# Notebook: a Two-Part Binder for Ribosomal Protein S6

## The starting design

The target is 30S ribosomal protein S6 from Alphaproteobacteria, a component of the small ribosomal subunit; the sequence used may be one domain of it.

Target sequence: MALYEHVVITRPDISPAQVDTFIEEMSTFLTEKGAKVGKTEYWGLRSLAYPIKKQRKGHYSLINIDGP

The binder is a 79-residue minibinder.

Starting binder sequence: QIAKIRIRFRLNGRTISISARIEREGGDFVAYILITADDDDDDDSEFYYGVVRQYDDDDPSSILFLAFLIIIFLYLQLQ

Folding the sequences together gives this model.
Amino acid sequence: MALYEHVVITRPDISPAQVDTFIEEMSTFLTEKGAKVGKTEYWGLRSLAYPIKKQRKGHYSLINIDGP
Amino acid sequence: QIAKIRIRFRLNGRTISISARIEREGGDFVAYILITADDDDDDDSEFYYGVVRQYDDDDPSSILFLAFLIIIFLYLQLQ
Repeated sequence: MALYEHVVITRPDISPAQVDTFIEEMSTFLTEKGAKVGKTEYWGLRSLAYPIKKQRKGHYSLINIDGP
Repeated sequence: QIAKIRIRFRLNGRTISISARIEREGGDFVAYILITADDDDDDDSEFYYGVVRQYDDDDPSSILFLAFLIIIFLYLQLQ
């Protein structure tokens, strides 16, 4: 058994509602595979430490995971 | 560095790049996952960047499996 913190950064050109749906779908998939998804947090659109594919911002989210 | 994977292929007219590496940092294991999808015409990209930290466990197979599951999920989203 292990505890994980997962920081997710997604493309900046989607809405916060779309980010929420994406995180929810990922959480459901992980739960189906035996992980327990705890608290999730949306941290907003933030600057990247370095550009990724010409993007300078991304949506940051945190997912706490327990197991499998 | 404990593990590294780099894969590049085409899907639905886009070039998909998957990069993942797992490193030990102090007492923890950390996985860095980058997935991008580039469109030939507009040089538009989709990206996902993830950092997964596994707390104080001497067995890296757990984080390797979780990283693998995350990559599979992301691949399915691109279909």

Two binder elements meet the target. Strand 4 (roughly S45 to Y55) runs beside the target strand from L3 to R11, where the backbones of F47, Y49, V51, R53 and Y55 hydrogen-bond with those of R11, I9, V7, E5 and L3. Helix 1 (S62 onward) lays I70, F73 and L74 near target H6, F22, E25, M26 and F29. At the strand's edge, D38 and E46 form salt bridges with target K53 and R11.

All structures here are modelled, and every gain, loss or absence of change is a computed estimate, not a measurement. The running best is called the template.

## Mutant L34Y/R53W/S62V

L34, on strand 3, only grazes target I52. R53, on strand 4, shares a backbone hydrogen bond with target E5, and the backbone of S62, at the start of helix 1, bonds to target Y4. The swaps bring in two large aromatics and a branched aliphatic.

The mutant ranks far lower, so the template stands. The model gives no reliable placement, leaving no new contacts to read. Bulky tryptophan may disturb the strand, but the three swaps cannot be separated.

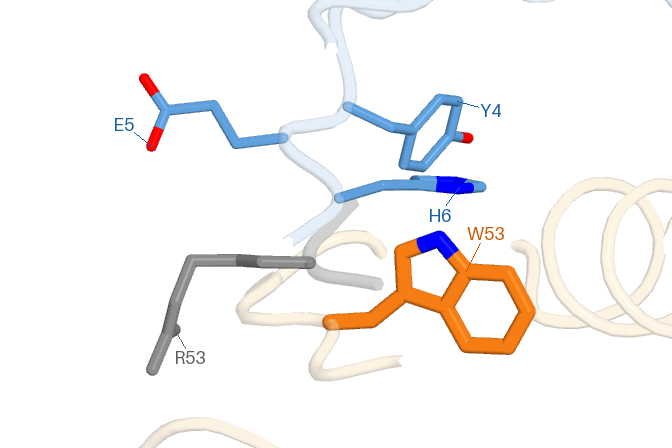
Close-up of R53W, with the old side chain in gray, the new one in orange and target residues Y4, E5 and H6 in blue. These views use one predicted model apiece and draw its polar contacts as dashes; the discussion ignores those that don't recur across predictions.

## Mutant L69S/I70E/L74F

All three positions lie on helix 1. L69 packs against target L30 and K33, I70 against H6, and L74 against F22.

The predicted effect is negative, and the template is kept. S69 makes only slight contact with F29, L30 and K33. E70 gains a hydrogen bond to H6, while F74 reaches V8, F22 and M26. Those additions do not rescue the mutant, perhaps because two greasy residues on this helix have become polar.

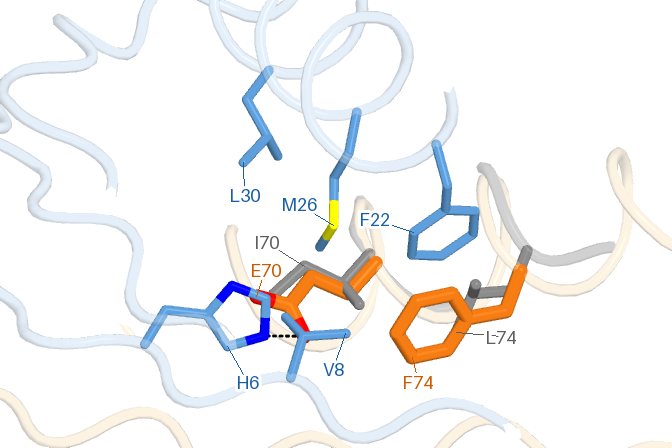
Close-up of I70E and L74F beside target residues H6, V8, F22, M26 and L30.

## Mutant D38K/S45E/Y48V

D38 holds target K53 through a salt bridge, and S45 sits at the fringe of that same lysine. Y48, on strand 4, hydrogen-bonds to target H6 and packs on V8, F22 and M26.

This combination is disfavored by the calculation, and the template does not change. K38 has no steady contact, E45 now rests on K53, and V48 keeps only F22. A likely reason is the loss of an opposite-charge pair and of tyrosine's ring and hydroxyl, though their shares are unknown.

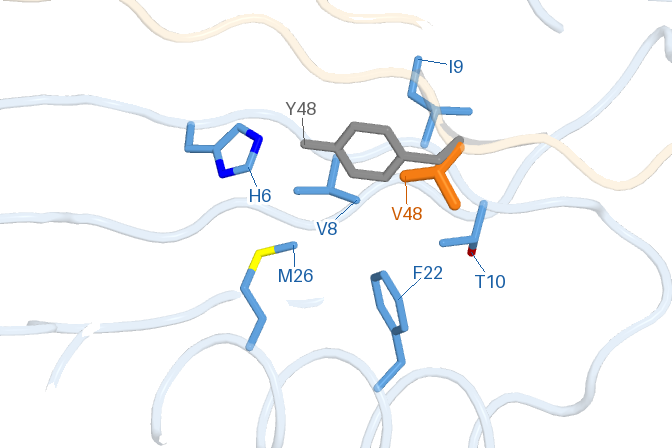
Close-up of Y48V beside target residues H6, V8, I9, T10, F22 and M26.

## Mutant E46R/D57E/F73I

E46 forms a salt bridge with target R11. D57, in the loop after strand 4, just reaches A2, and F73 on helix 1 packs against F22, E25, M26 and F29.

The modelled interaction gets weaker, so the template carries on. R46 now sits near R11 with the same charge, E57 has no lasting contact, and I73 retains only M26 and F29. Charge repulsion and the smaller side chain at 73 both plausibly contribute.

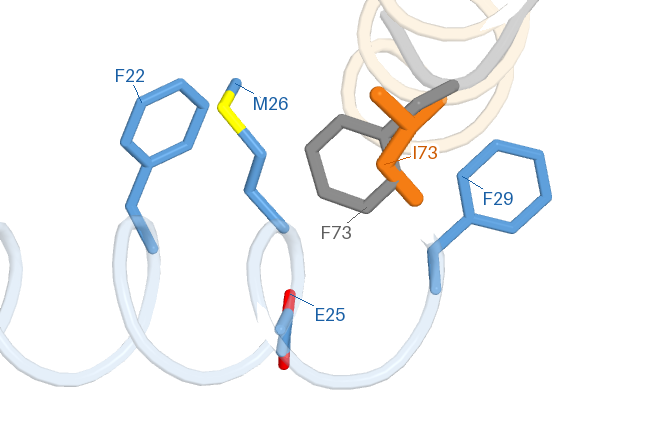
Close-up of F73I beside target residues F22, E25, M26 and F29.

## Mutant V52E/R53P/D57E

V52 packs on target Y4 and H6, next to R53 with its backbone bond to E5. D57 again makes only slight contact with A2.

The mutant is predicted to be strongly harmful, and the template remains. No trustworthy bound arrangement emerges. Proline lacks the backbone N–H that other residues bring to strand pairing, which may matter at 53, but the acidic swap at 52 could also be to blame.

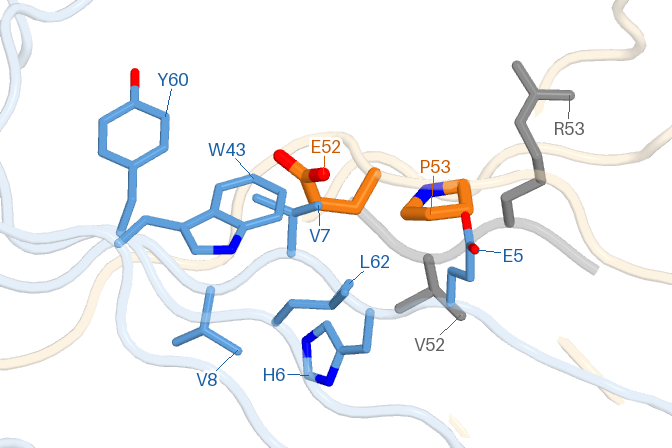
Close-up of V52E and R53P, with the mutant laid onto the earlier design's pose, beside target residues E5, H6, V7, V8, W43, Y60 and L62.

## Mutant Q54R/L66F/L69V

Q54 packs on target A2 and Y4 and hydrogen-bonds to Y4. L66 lies against Y4 and I65, and L69 against L30 and K33.

The calculation sees essentially no difference, and the template is retained. R54 keeps the bond to Y4 and touches L3, F66 adds L30, and V69 touches F29 and K33. The side chains at 66 and 69 remain nonpolar, which may be why the group is tolerated.

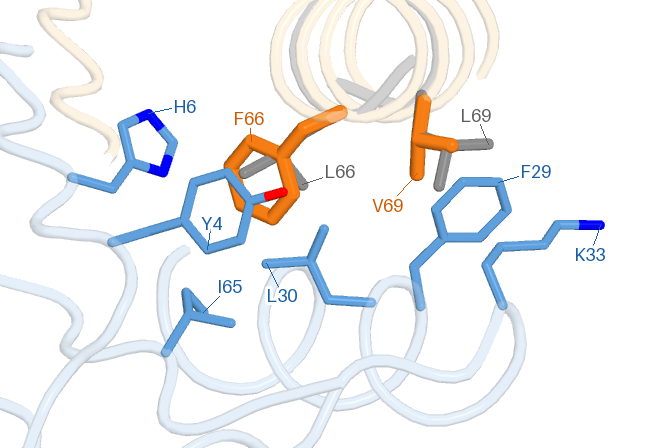
Close-up of L66F and L69V beside target residues Y4, H6, F29, L30, K33 and I65.

## Mutant R53V/F73A/Q77M

R53 contributes its backbone bond to target E5, F73 its broad packing on F22, E25, M26 and F29, and Q77, near the end of helix 1, a slight touch on E25.

This mutant ranks lower, leaving the template in place. V53 preserves the backbone bond, and M77 packs on F22 and E25. A73 still meets M26 and F29 but no longer F22 or E25. The much smaller side chain at 73 is a reasonable suspect, not a proven one.

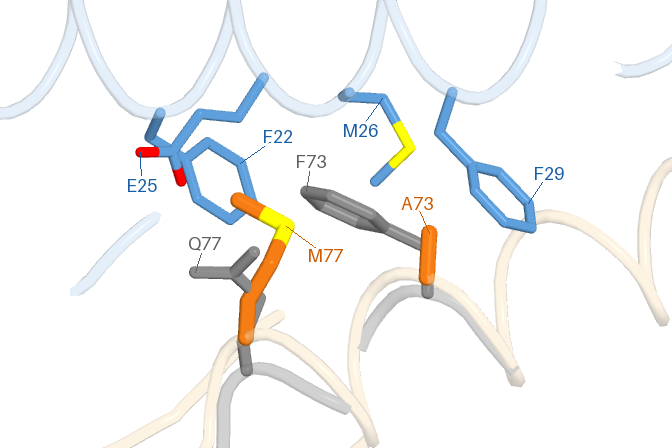
Close-up of F73A and Q77M beside target residues F22, E25, M26 and F29.

## Mutant Y49V/Q77H

Y49 pairs through its backbone with target I9 and lays its side chain on I9 and I52. Q77 only skims E25.

The pair is predicted to be harmless, with no real change in rank, so the template stays. V49 keeps the backbone bond and its contact with I9 but loses I52, while H77 packs on F22. Nonpolar valine seems adequate beside isoleucine.

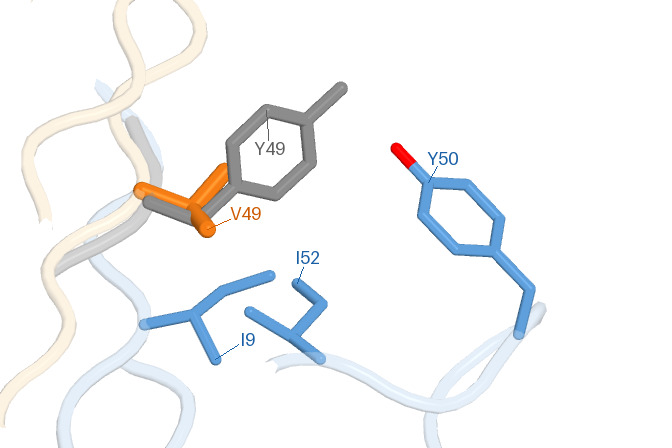
Close-up of Y49V beside target residues I9, Y50 and I52.

## Mutant V52S/S62F

V52 packs on target Y4 and H6; the backbone of S62 hydrogen-bonds to Y4.

The interaction is modelled as much weaker, and the template is unchanged. S52 trades its packing for a hydrogen bond to H6. F62 spreads over Y4, I65, G67 and P68, but the backbone bond is gone. Losing a nonpolar side chain at 52 may hurt, as may the bulk at 62; the pair does not say which dominates.

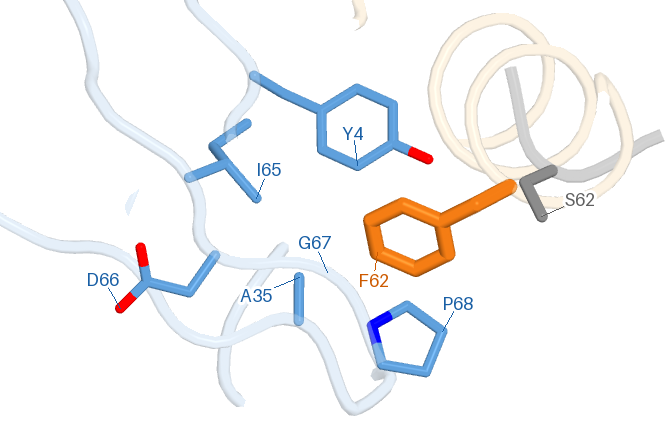
Close-up of S62F beside target residues Y4, A35, I65, D66, G67 and P68.

## Mutant Y49L/Q54M

Y49 again offers its backbone bond to target I9 and packing on I9 and I52. Q54 packs on A2 and Y4 and hydrogen-bonds to Y4.

The pair is favored by the calculation and becomes the new template. L49 keeps the backbone bond and the I9 contact, and M54 still packs on A2 and Y4, without the side chain's hydrogen bond. The contacts thin out, so they do not explain the gain.

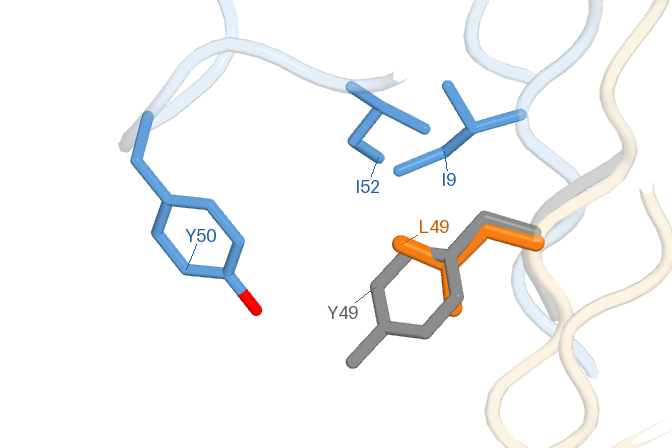
Close-up of Y49L beside target residues I9, Y50 and I52.

## Mutant F73L/L74P

These neighbors sit on helix 1: F73 packs on target F22, E25, M26 and F29, and L74 on F22.

The predicted effect is severely negative, and the Y49L/Q54M template holds. The binder can no longer be placed with confidence. Proline commonly disrupts helices, making L74P the likelier cause, although F73L came with it.

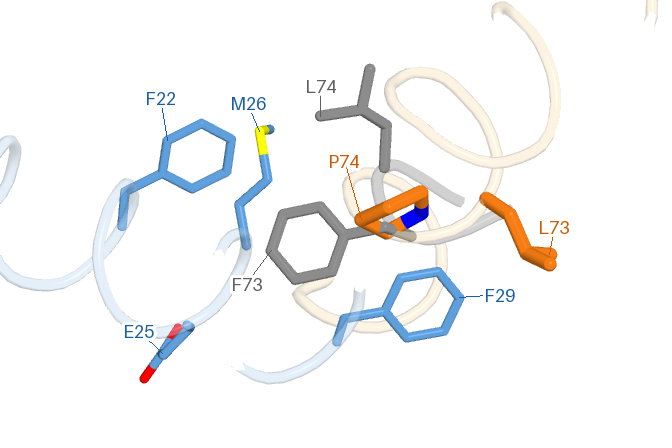
Close-up of F73L and L74P beside target residues F22, E25, M26 and F29.

## Mutant F47W

F47, on strand 4, packs on target I9, T10, R11, P12, I52 and Q55. This swap is made alone.

The modelled interaction gets stronger, and F47W joins the template. W47 covers I9, T10, R11, L48, I52 and K53, and it hydrogen-bonds to Q55. Tryptophan's larger aromatic surface, together with a polar N–H that phenylalanine lacks, probably accounts for the benefit.

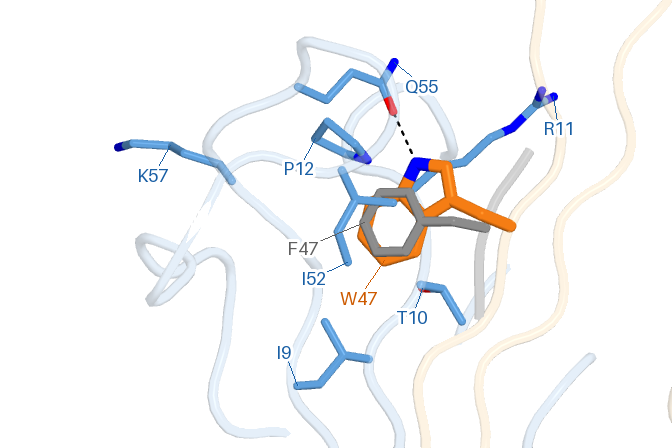
Close-up of F47W beside target residues I9, T10, R11, P12, I52, Q55 and K57.

## Mutant M54L/D57N/F73M

In the current template, M54 packs on target A2 and Y4, D57 on A2, and F73 on F22, E25, M26 and F29.

The net predicted effect is neutral, so the template is not replaced. L54 holds the same two residues, N57 only brushes M1, and M73 keeps M26 and F29. Methionine's long nonpolar side chain may partly stand in for phenylalanine.

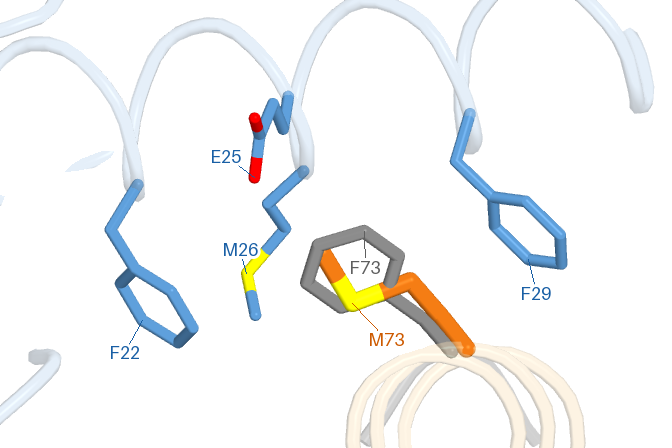
Close-up of F73M beside target residues F22, E25, M26 and F29.

## Mutant Y55W/D56W/Q77E

Y55 joins target L3 through its backbone, packs on L3 and E5, and hydrogen-bonds to E5. D56 lightly touches M1 and L3, and Q77 does the same with F22 and E25.

The mutant falls far down the ranking, and the template persists. W55 keeps the backbone bond and packing but not the bond to E5, W56 finds no stable partner, and E77 faces E25 with like charge. That repulsion and the lost hydrogen bond are both plausible causes.

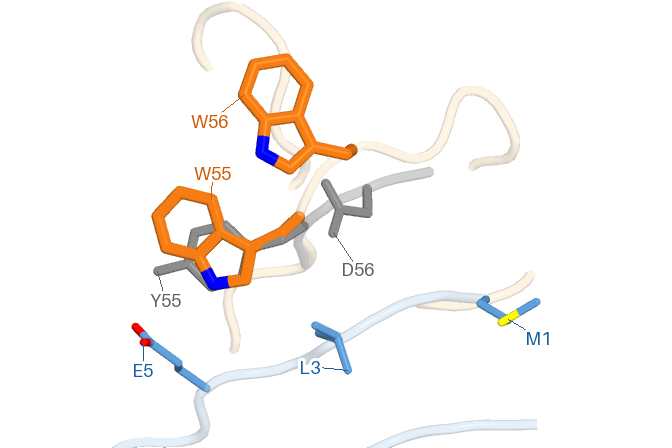
Close-up of Y55W and D56W beside target residues M1, L3 and E5.

## Mutant V51M/R53D/D56F

V51 and R53 form backbone hydrogen bonds with target V7 and E5. D56 is a light neighbor of M1 and L3.

The calculation strongly disfavors this set; the template survives. Its bound pose is too uncertain to interpret. An acidic residue at 53, near target E5, may be unwelcome, but the other two swaps remain possible causes.

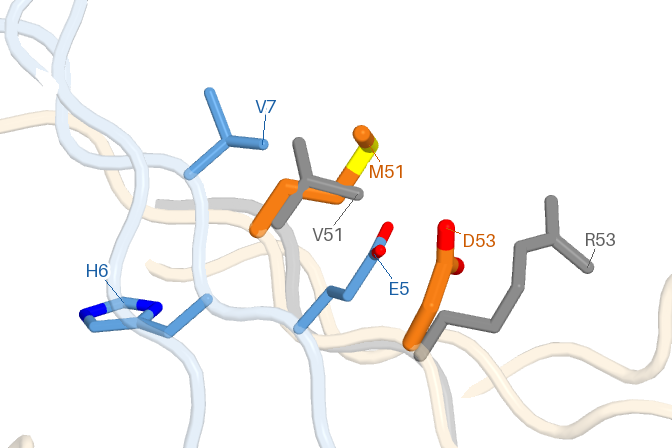
Close-up of V51M and R53D beside target residues E5, H6 and V7.

## Mutant V51K/I72R/Q77R

V51 supplies its backbone bond to target V7, I72 packs on F29, and Q77 lightly touches F22 and E25.

The trio is predicted to be helpful and becomes the template. K51 retains the backbone bond. R72 still packs on F29, despite like charge near K33, and R77 packs on F22 while forming a salt bridge with E25. That new opposite-charge pair is the clearest likely contributor, though no single swap is isolated.

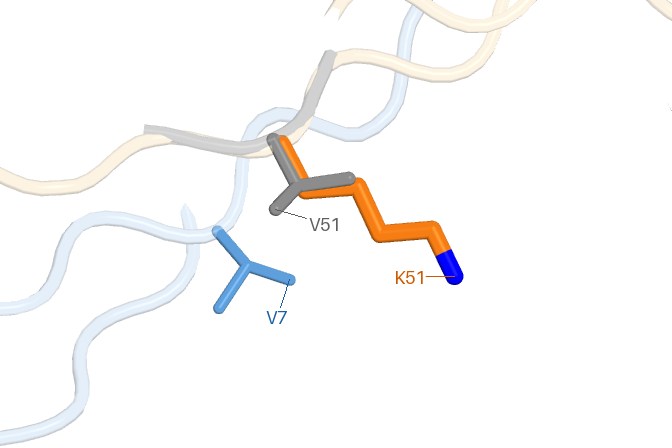
Close-up of V51K beside target residue V7.

## Mutant G50S/D57S

G50, on strand 4, comes close to target H6 and V7 with little contact, and D57 packs on A2.

The prediction barely moves, and the template is kept. S50 packs on H6 and hydrogen-bonds to it, but Y48 loses its own bond to H6, and S57 has no steady contact. One polar contact appears to replace another.

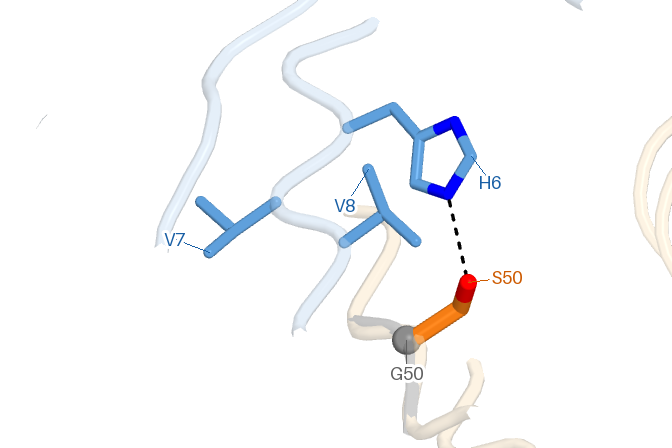
Close-up of G50S beside target residues H6, V7 and V8.

## The final design

The best design is therefore the V51K/I72R/Q77R template, which also carries Y49L, Q54M and F47W. It is predicted to rank far above the start, with a confidently modelled interface.

Final binder sequence: QIAKIRIRFRLNGRTISISARIEREGGDFVAYILITADDDDDDDSEWYLGKVRMYDDDDPSSILFLAFLIIRFLYLRLQ

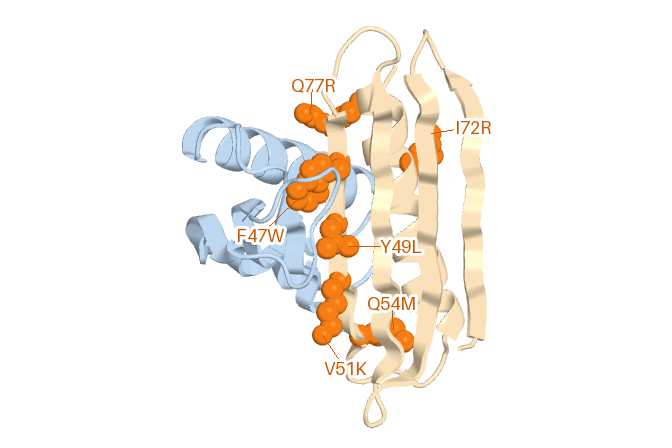
The whole final complex, with the target in pale blue, the binder in pale orange and the side chains that differ from the start as orange spheres.

## What this target wants from a binder

The predictions favor a strand that pairs with target L3 to R11 and a helix that covers F22, M26 and F29. On the strand, position 47 wants a large aromatic, and tryptophan over phenylalanine is the one preference isolated by a single swap. Position 49 accepts valine or leucine beside I9. Position 54 suits methionine, while leucine and arginine appeared in neutral groups. At 52, a small nonpolar residue looks safest, since both polar replacements came in strongly disfavored groups. R53 is best left alone: all four replacements tried there belonged to losing groups, even valine, which kept the backbone bond.

On the helix, position 73 favors phenylalanine. Isoleucine, alanine and leucine all came in disfavored groups, and only methionine appeared in a neutral one. Nonpolar residues also look sensible at 69, 70 and 74, with proline best avoided inside the helix.

Charge should complement the target: acidic residues at 38 and 46 face K53 and R11, and arginine at 77 faces E25. Like-charge pairings at 46 and 77 appeared only in losing groups, yet R72 near K33 came in a favored one, so this is a guide rather than a strict rule. Most of these lessons rest on swaps made together and deserve testing one at a time.